How can a binder cover a small hydrophobic patch while satisfying the polar side chains and exposed backbone around it? A nanobody meets this problem on the bacterial transcriptional regulator SinR, at a site built from helices and loops.

Target sequence: MVRKSSDSLRTVLAENIKTFRREKGFSQEELAERCGLHRTYIGSVERHERNVTLSTLEVLASTLGVTVPELLTERESPSNNEQMGKLE

Starting nanobody: EVQLVESGGGLVQAGGSLRLFCAASGFTHDIWLIAWLRQAPGKRREWVAYINFLDETNYADSVRDRFTISRDNAKNTVSLQMNSLKPEDTAIYFCAAKDLLKPPPFNLIDNLDHWGQGTQVTVSS

Predicted starting complex, target first:
């Protein structure tokens, strides 16, 4: 079965936000305070529950010290049977 | 150049209301947070309320349910409606702005990019 791109992109964004935030040592609340967004907004993004605007991506990327493409690029290595990621 | 000009300050009786305005100009983009802060005599400056480009609002606990921040994009203004004023609300009120596209701040209050000159609010007993 093929999963549609909108769910995949929310998942990639959520995982990347968590990864980069944790690398900086930020809680969700600390990230929110630094980027000027609500903590509940950050939480909803990390739970795969929200589509974000391009402007919001720019704010998040700037706060985390990364680029918008980095936020949207899958970073996890595939397992052996999950090498389907090579087809991405 | 970004400029912020406050207005609407003055003397008001306790229990009364006052509305402050912040006229903003000179922005090169719209991804900003606009905040109201205040400083009472002998105290450190504290944030009061802010509104971001998504119209998300936040309030300090001391003013929650009494103050309302809002934005009028057509007039390029941010206002602070202050109701049920108390003598402890007496302070100089500042409008300030943060460019949310700049590198990460340590905290919001210490990293605001532009400031107005402030407007005095005095609440008498």
């Amino acid at each position: 079965m093929v999963r549609k791109s909108s769910d995949s992109l929310r998942t990639v964004l959520a995982e990347n936000i968590k990864t980069f935030r944790r690398e900086k040592g930020f809680s969700q609340e600390e990230l929110a305070e630094r980027c000027g967004l609500h903590r509940t907004y950050i939480g909803s993004v990390e739970r795969h529950e929200r589509n974000v605007t391009l402007s919001t991506l720019e704010v998040l990327a700037s706060t985390l010290g990364v680029t918008v493409p980095e936020l949207l690029t899958e970073r996890e290595s595939p397992s052996n049977n999950e090498q389907m990621g090579k087809l991405e | 150049e970004v400029q912020l000009v406050e207005s609407g300050g003055g003397l008001v009786q306790a229990g009364g209301s006052l509305r402050l305005f912040c006229a903003a100009s000179g922005f090169t983009h719209d991804i900003w947070l606009i905040a109201w802060l205040r400083q009472a005599p002998g105290k450190r400056r504290e944030w009061v309320a802010y509104i971001n480009f998504l119209d998300e609002t936040n309030y300090a606990d001391s003013v929650r349910d009494r103050f309302t921040i809002s934005r009028d994009n057509a007039k390029n203004t941010v206002s602070l409606q202050m109701n049920s004023l108390k003598p402890e609300d007496t302070a100089i009120y500042f409008c300030a702005a943060k460019d949310l596209l700049k590198p990460p701040p340590f905290n919001l209050i210490d990293n605001l990019d532009h400031w107005g000159q402030g407007t005095q609010v005095t609440v008498s007993s």

All structures and outcomes here are computed rather than measured, so read every binding effect as a prediction. Numbering runs sequentially along each chain and follows no antibody scheme. Each step mutates the nanobody and compares the variant with the working design, the best one so far.

## Step 1: L54P

In CDR2, L54 packs against target Y41. Should we expect L54P to improve the binder?

Result: No, expect a steep decline. No reliable binding pose emerges. Proline probably gives up the aromatic ring contact and constrains the loop.

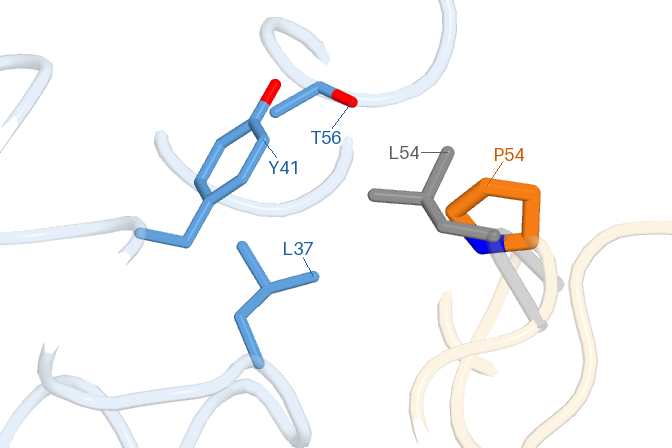
L54P laid onto the earlier pose near target L37, Y41 and T56, with the old side chain gray, the new one orange and target residues blue. Each close-up shows one of several predicted models, with close polar atoms joined by dashes; the discussion ignores those that don't recur across predictions.

## Step 2: E56N

E56 in CDR2 rests on target H38 and hydrogen-bonds to its backbone. Which better describes E56N, a stronger binder or a weaker one?

Result: A far weaker one is predicted, with no dependable pose. Asparagine, shorter and neutral, may be unable to reproduce glutamate's backbone bond.

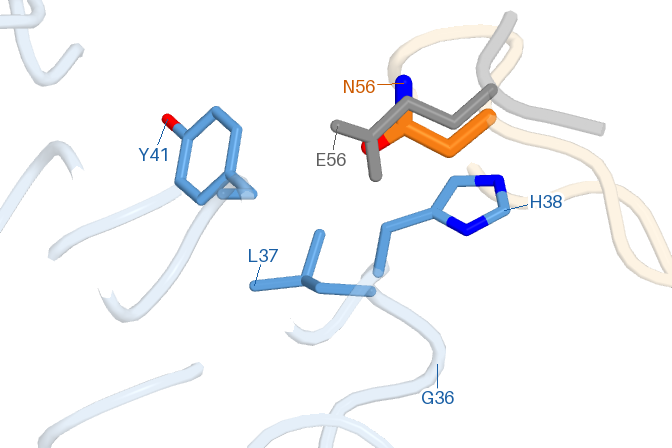
E56N beside target G36, L37, H38 and Y41.

## Step 3: P104V/F106G

In CDR3, P104 lies against target T63, while F106 grazes target R34. Is P104V/F106G stronger or weaker than the working design?

Result: Stronger, by prediction, and both mutations carry forward. V104 and G106 only brush target R34, so contacts do not explain the gain. Added loop flexibility might, but neither mutation can be credited alone.

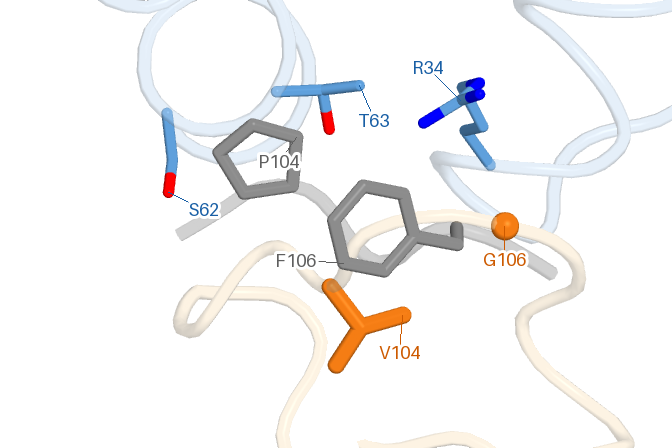
P104V/F106G near target R34, S62 and T63.

## Step 4: L33Q

L33 in CDR1 makes only slight contact with target G36. What is the call on L33Q: keep, cut or indifferent?

Result: Cut; predicted binding worsens sharply. The pose becomes uncertain. So light a contact explains little, but leucine may support the nanobody's own loops.

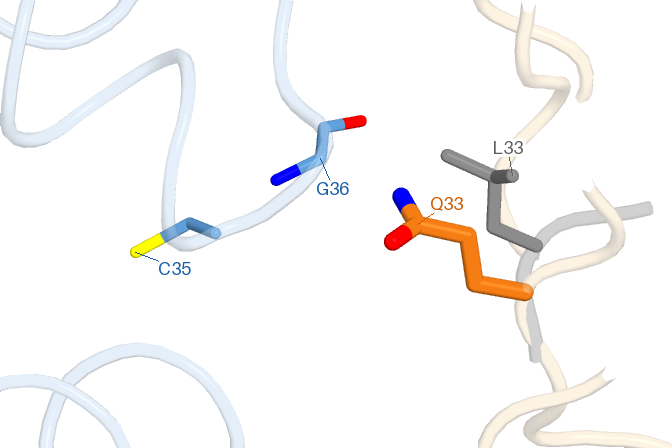
L33Q near target C35 and G36.

## Step 5: L33Y/L108W

L33 skims target G36, and L108 in CDR3 sits against target C35. If we introduce L33Y/L108W, should binding improve?

Result: No, expect a large decline. The model cannot place the nanobody reliably. Either bulky ring could crowd the interface.

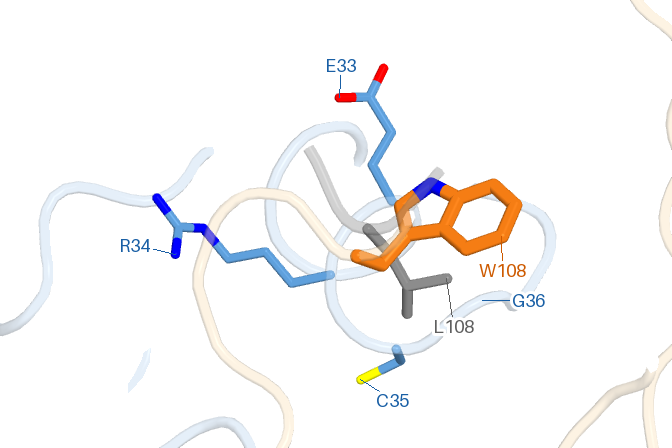
L108W beside target E33, R34, C35 and G36.

## Step 6: T57D

T57 in CDR2 hydrogen-bonds through its backbone to target H38. Does T57D make a stronger binder or a weaker one?

Result: Neither; predicted binding is about equivalent, and T57 stays. Aspartate keeps the bond, presumably because it requires only the main chain.

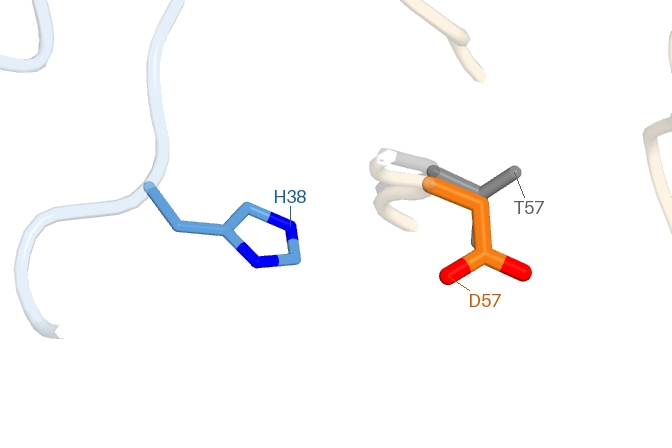
T57D beside target H38.

## Step 7: E56H/L100T

E56 bonds to the backbone of target H38, and L100 in CDR3 presses on target V59. Is E56H/L100T stronger or weaker?

Result: Much weaker in the model, without a trustworthy pose. Histidine may break the backbone bond and threonine may cover the valine poorly, but their effects cannot be separated.

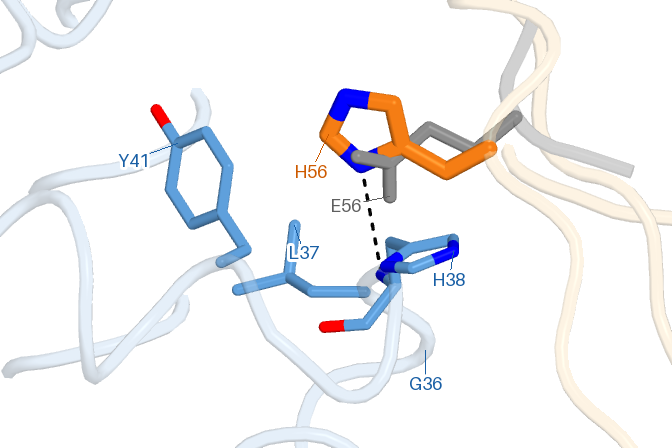
E56H near target G36, L37, H38 and Y41.

## Step 8: L33Y

L33, lightly touching target G36, now becomes tyrosine with no accompanying mutation. Keep L33Y, cut it, or stay indifferent?

Result: Cut; computed binding falls steeply. No convincing pose remains, so L33Y could account for step 5 by itself. With glutamine also failing, the position seems to need a moderately sized nonpolar side chain.

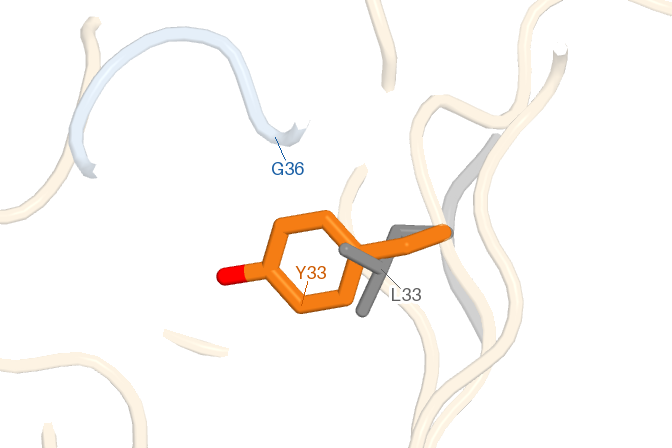
L33Y laid onto the earlier pose near target G36.

## Step 9: N52R

N52 in CDR2 hydrogen-bonds to the backbone of target G36. Should we expect an improvement from N52R?

Result: No, expect a severe decline. The pose is unresolved. Arginine can donate hydrogen bonds, but is probably too long for this close approach.

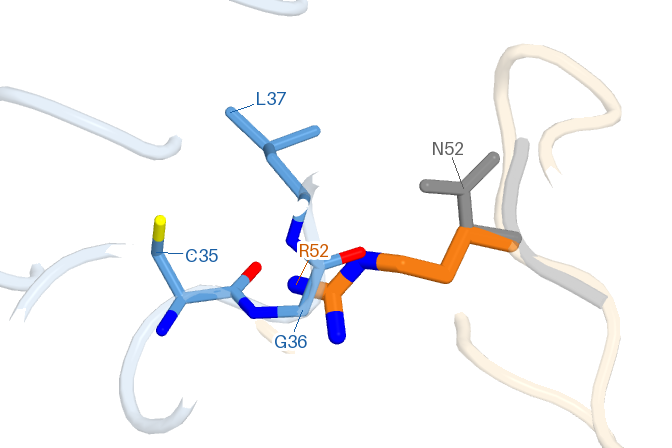
N52R laid onto the earlier pose near target C35, G36 and L37.

## Step 10: I31A

I31 in CDR1 packs against target S55. Is I31A better described as a stronger binder or a weaker one?

Result: A far stronger one is predicted, and A31 joins the working design. Alanine just brushes target S55 and V59, while nanobody D30 gains a hydrogen bond to that serine. Removing bulk plausibly lets a polar partner reach the hydroxyl.

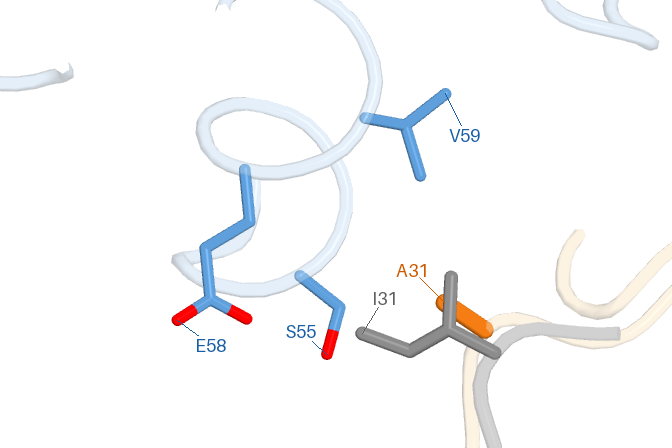
I31A near target S55, E58 and V59.

## Step 11: N107R

N107 in CDR3 has no consistent target contact. Is N107R stronger or weaker than the working design?

Result: Neither; it is predicted to be about on par, so N107 stays. Arginine only grazes target E33, apparently too lightly for the opposite charges to help.

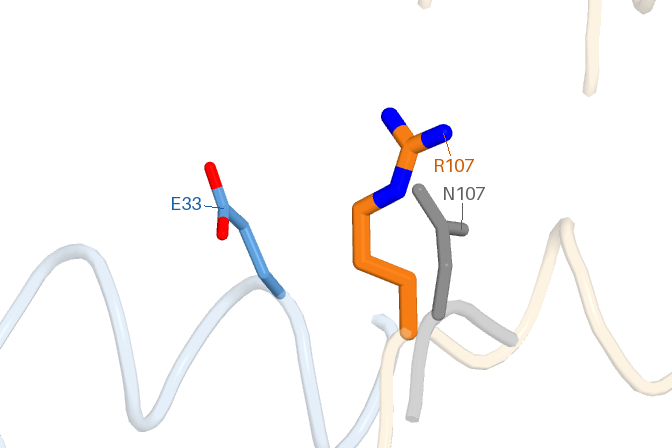
N107R near target E33.

## Step 12: L108V

L108 now rests against target R34. What is the call on L108V: keep, cut or indifferent?

Result: Keep; predicted binding improves. V108 retains that packing and adds a backbone-to-backbone hydrogen bond with target E33, against which nanobody N107 now settles. The shorter side chain probably lets the loop draw closer.

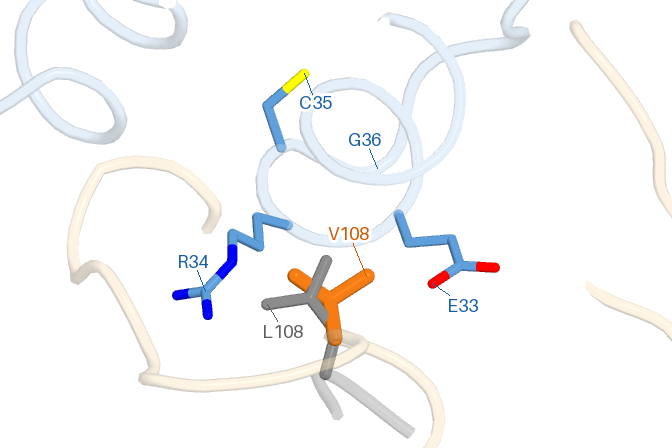
L108V beside target E33, R34, C35 and G36.

## Step 13: G106S

G106 lightly touches target E33 and R34. If we introduce G106S, should the binder improve?

Result: No, expect no meaningful change; G106 stays. Serine makes the same glancing contacts, suggesting room to spare. Nanobody V104 and V108 gain packing with target R34 and G36, respectively, without evident benefit.

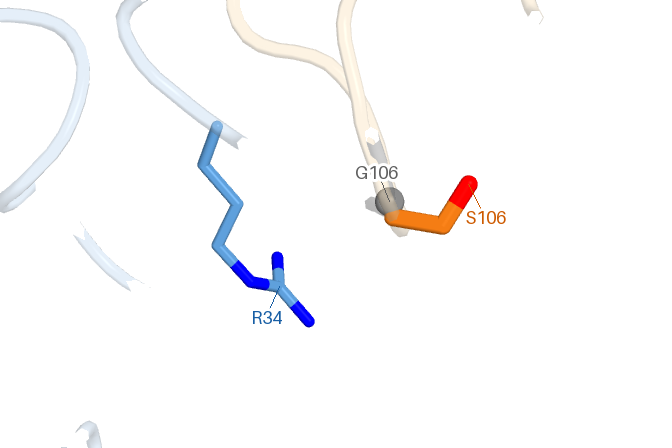
G106S near target R34.

## Step 14: E56S/V108R

E56 engages target H38, while V108 bonds to the backbone of target E33 and leans on R34. Does E56S/V108R make a stronger binder or a weaker one?

Result: A much weaker one is expected, and its placement is uncertain. Serine may fall short of the target backbone, arginine may crowd the CDR3 contact, or both.

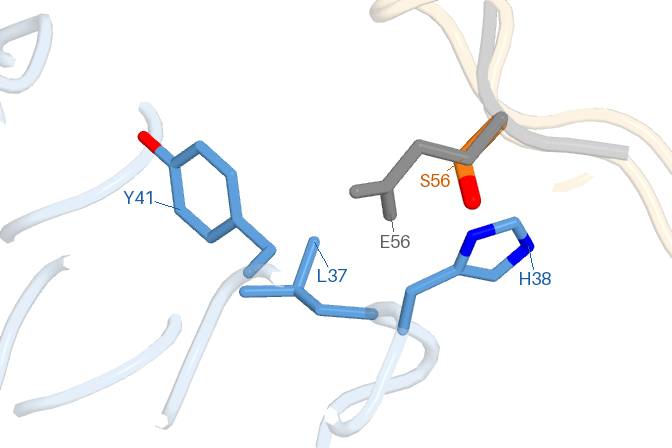
E56S laid onto the earlier pose near target L37, H38 and Y41.

## Step 15: G106D

G106 still skims target E33 and R34. Is G106D stronger or weaker?

Result: Neither; computed binding is about level, and glycine remains. Aspartate touches the same residues lightly, while nanobody V104 adds packing with target R34, and V108 with target C35 and G36. Position 106 seems peripheral enough to tolerate a charge.

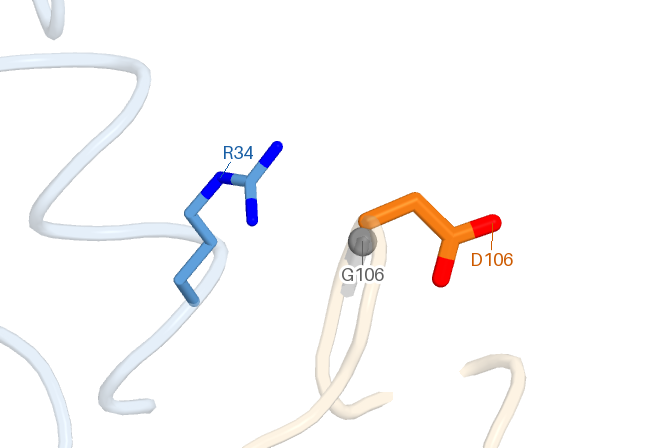
G106D near target R34.

## Step 16: D30S/E56Y

D30 hydrogen-bonds to target S55, and E56 to the backbone of target H38. Keep D30S/E56Y, cut it, or stay indifferent?

Result: Cut; modelled binding worsens greatly. S30 keeps its bond, Y56 packs against target H38 and Y41 and bonds to R50, and nanobody V108 gains contact with target C35. However, nanobody positions 56, 57 and 58 all lose their hydrogen bonds to H38. That loss likely outweighs the additions, though neither mutation is tested alone.

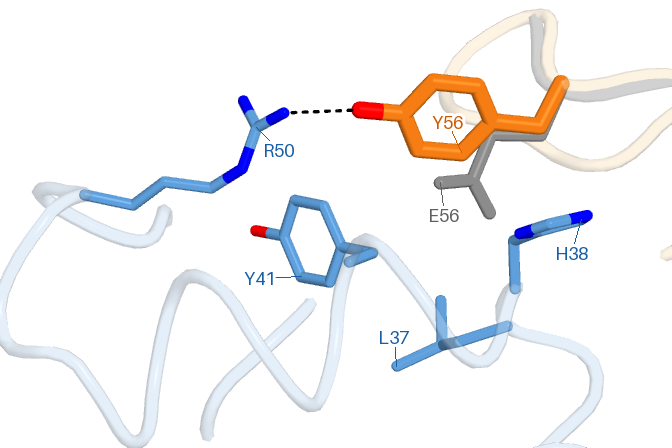
E56Y among target L37, H38, Y41 and R50.

## Step 17: L100V

L100 lies against target V59. Should we expect L100V to improve binding?

Result: No, expect a decline. Valine still meets V59, but nanobody V108 shifts its packing from target R34 to G36. The shorter side chain may fill the space less well and reseat the loop.

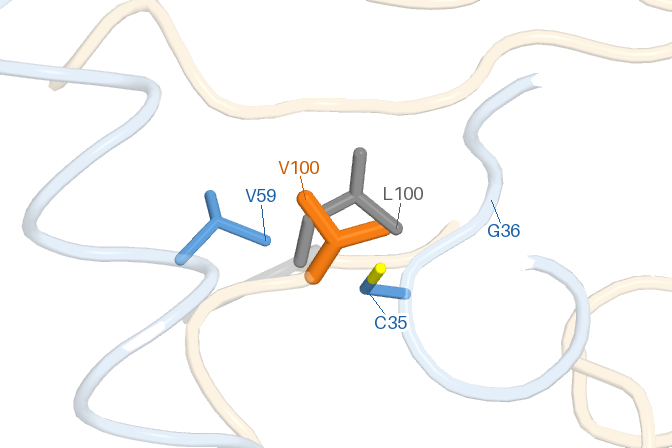
L100V near target C35, G36 and V59.

## Step 18: L100G/V108L

L100 covers target V59, and V108 engages target E33 and R34. Which describes L100G/V108L, a stronger binder or a weaker one?

Result: A far weaker one is predicted, with no settled pose. Earlier designs dock with L108, so losing the side chain at 100 is the likelier cause, though reversing step 12 may contribute.

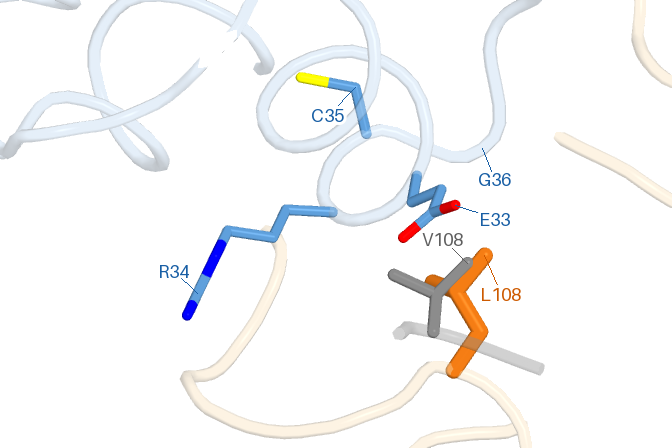
V108L beside target E33, R34, C35 and G36.

## Step 19: L33N/V108E

Nanobody L33 grazes target G36, and V108 sits against target E33 and R34. Is L33N/V108E stronger or weaker?

Result: Much weaker, by prediction, with no reliable pose. Asparagine may remove nonpolar support at position 33, and glutamate may be repelled by target E33; either could be responsible.

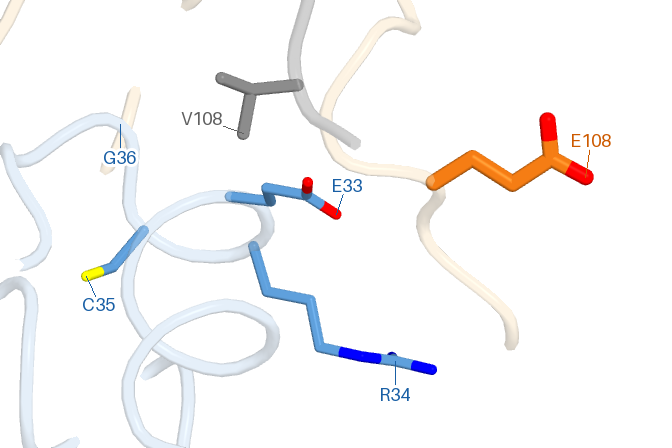
V108E laid onto the earlier pose near target E33, R34, C35 and G36.

## What the target wants

The best design carries I31A/P104V/F106G/L108V and is predicted to bind far better than the start, with a confidently modelled interface.

Final sequence: EVQLVESGGGLVQAGGSLRLFCAASGFTHDAWLIAWLRQAPGKRREWVAYINFLDETNYADSVRDRFTISRDNAKNTVSLQMNSLKPEDTAIYFCAAKDLLKPVPGNVIDNLDHWGQGTQVTVSS

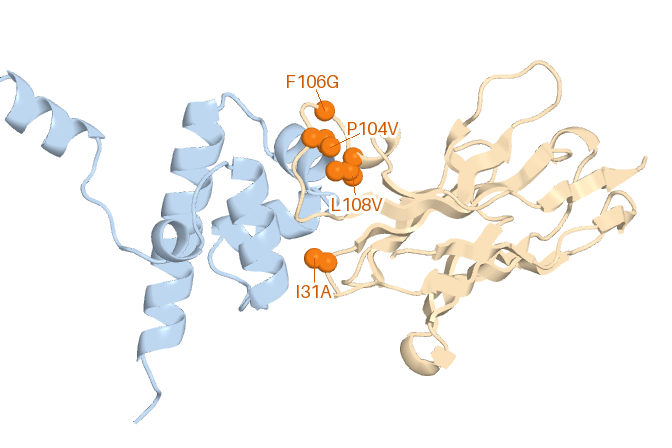
The final complex, with the target pale blue, the nanobody pale orange and side chains that differ from the start as orange spheres.

The predictions favor closely fitted polar groups along the target's loop: nanobody N52 bonds to the backbone of target G36, while E56, N58 and the backbone of T57 bond to target H38. Nonpolar side chains suit the neighboring surface. Nanobody F53 covers target L37, S55, T56 and V59, L54 meets target Y41, and L100 and L101 converge on target V59, with the L101 backbone bonding to target S62. F53, N58 and L101 are never varied, so their roles rest on modelled contacts alone.

At the edges, the predictions favor smaller side chains. Alanine at 31 appears to let nanobody D30 reach target S55, and valine at 108 to bring the backbone up to target E33. The backbones of nanobody V104 and P105 hold target R34. Position 106 tolerates glycine, serine or aspartate, and T57D and N107R make little difference.

The predictions argue against replacing L33 or E56, shortening L100, or placing arginine at 52 or proline at 54. Extra contacts appear to be a poor trade for the hydrogen bonds around target H38.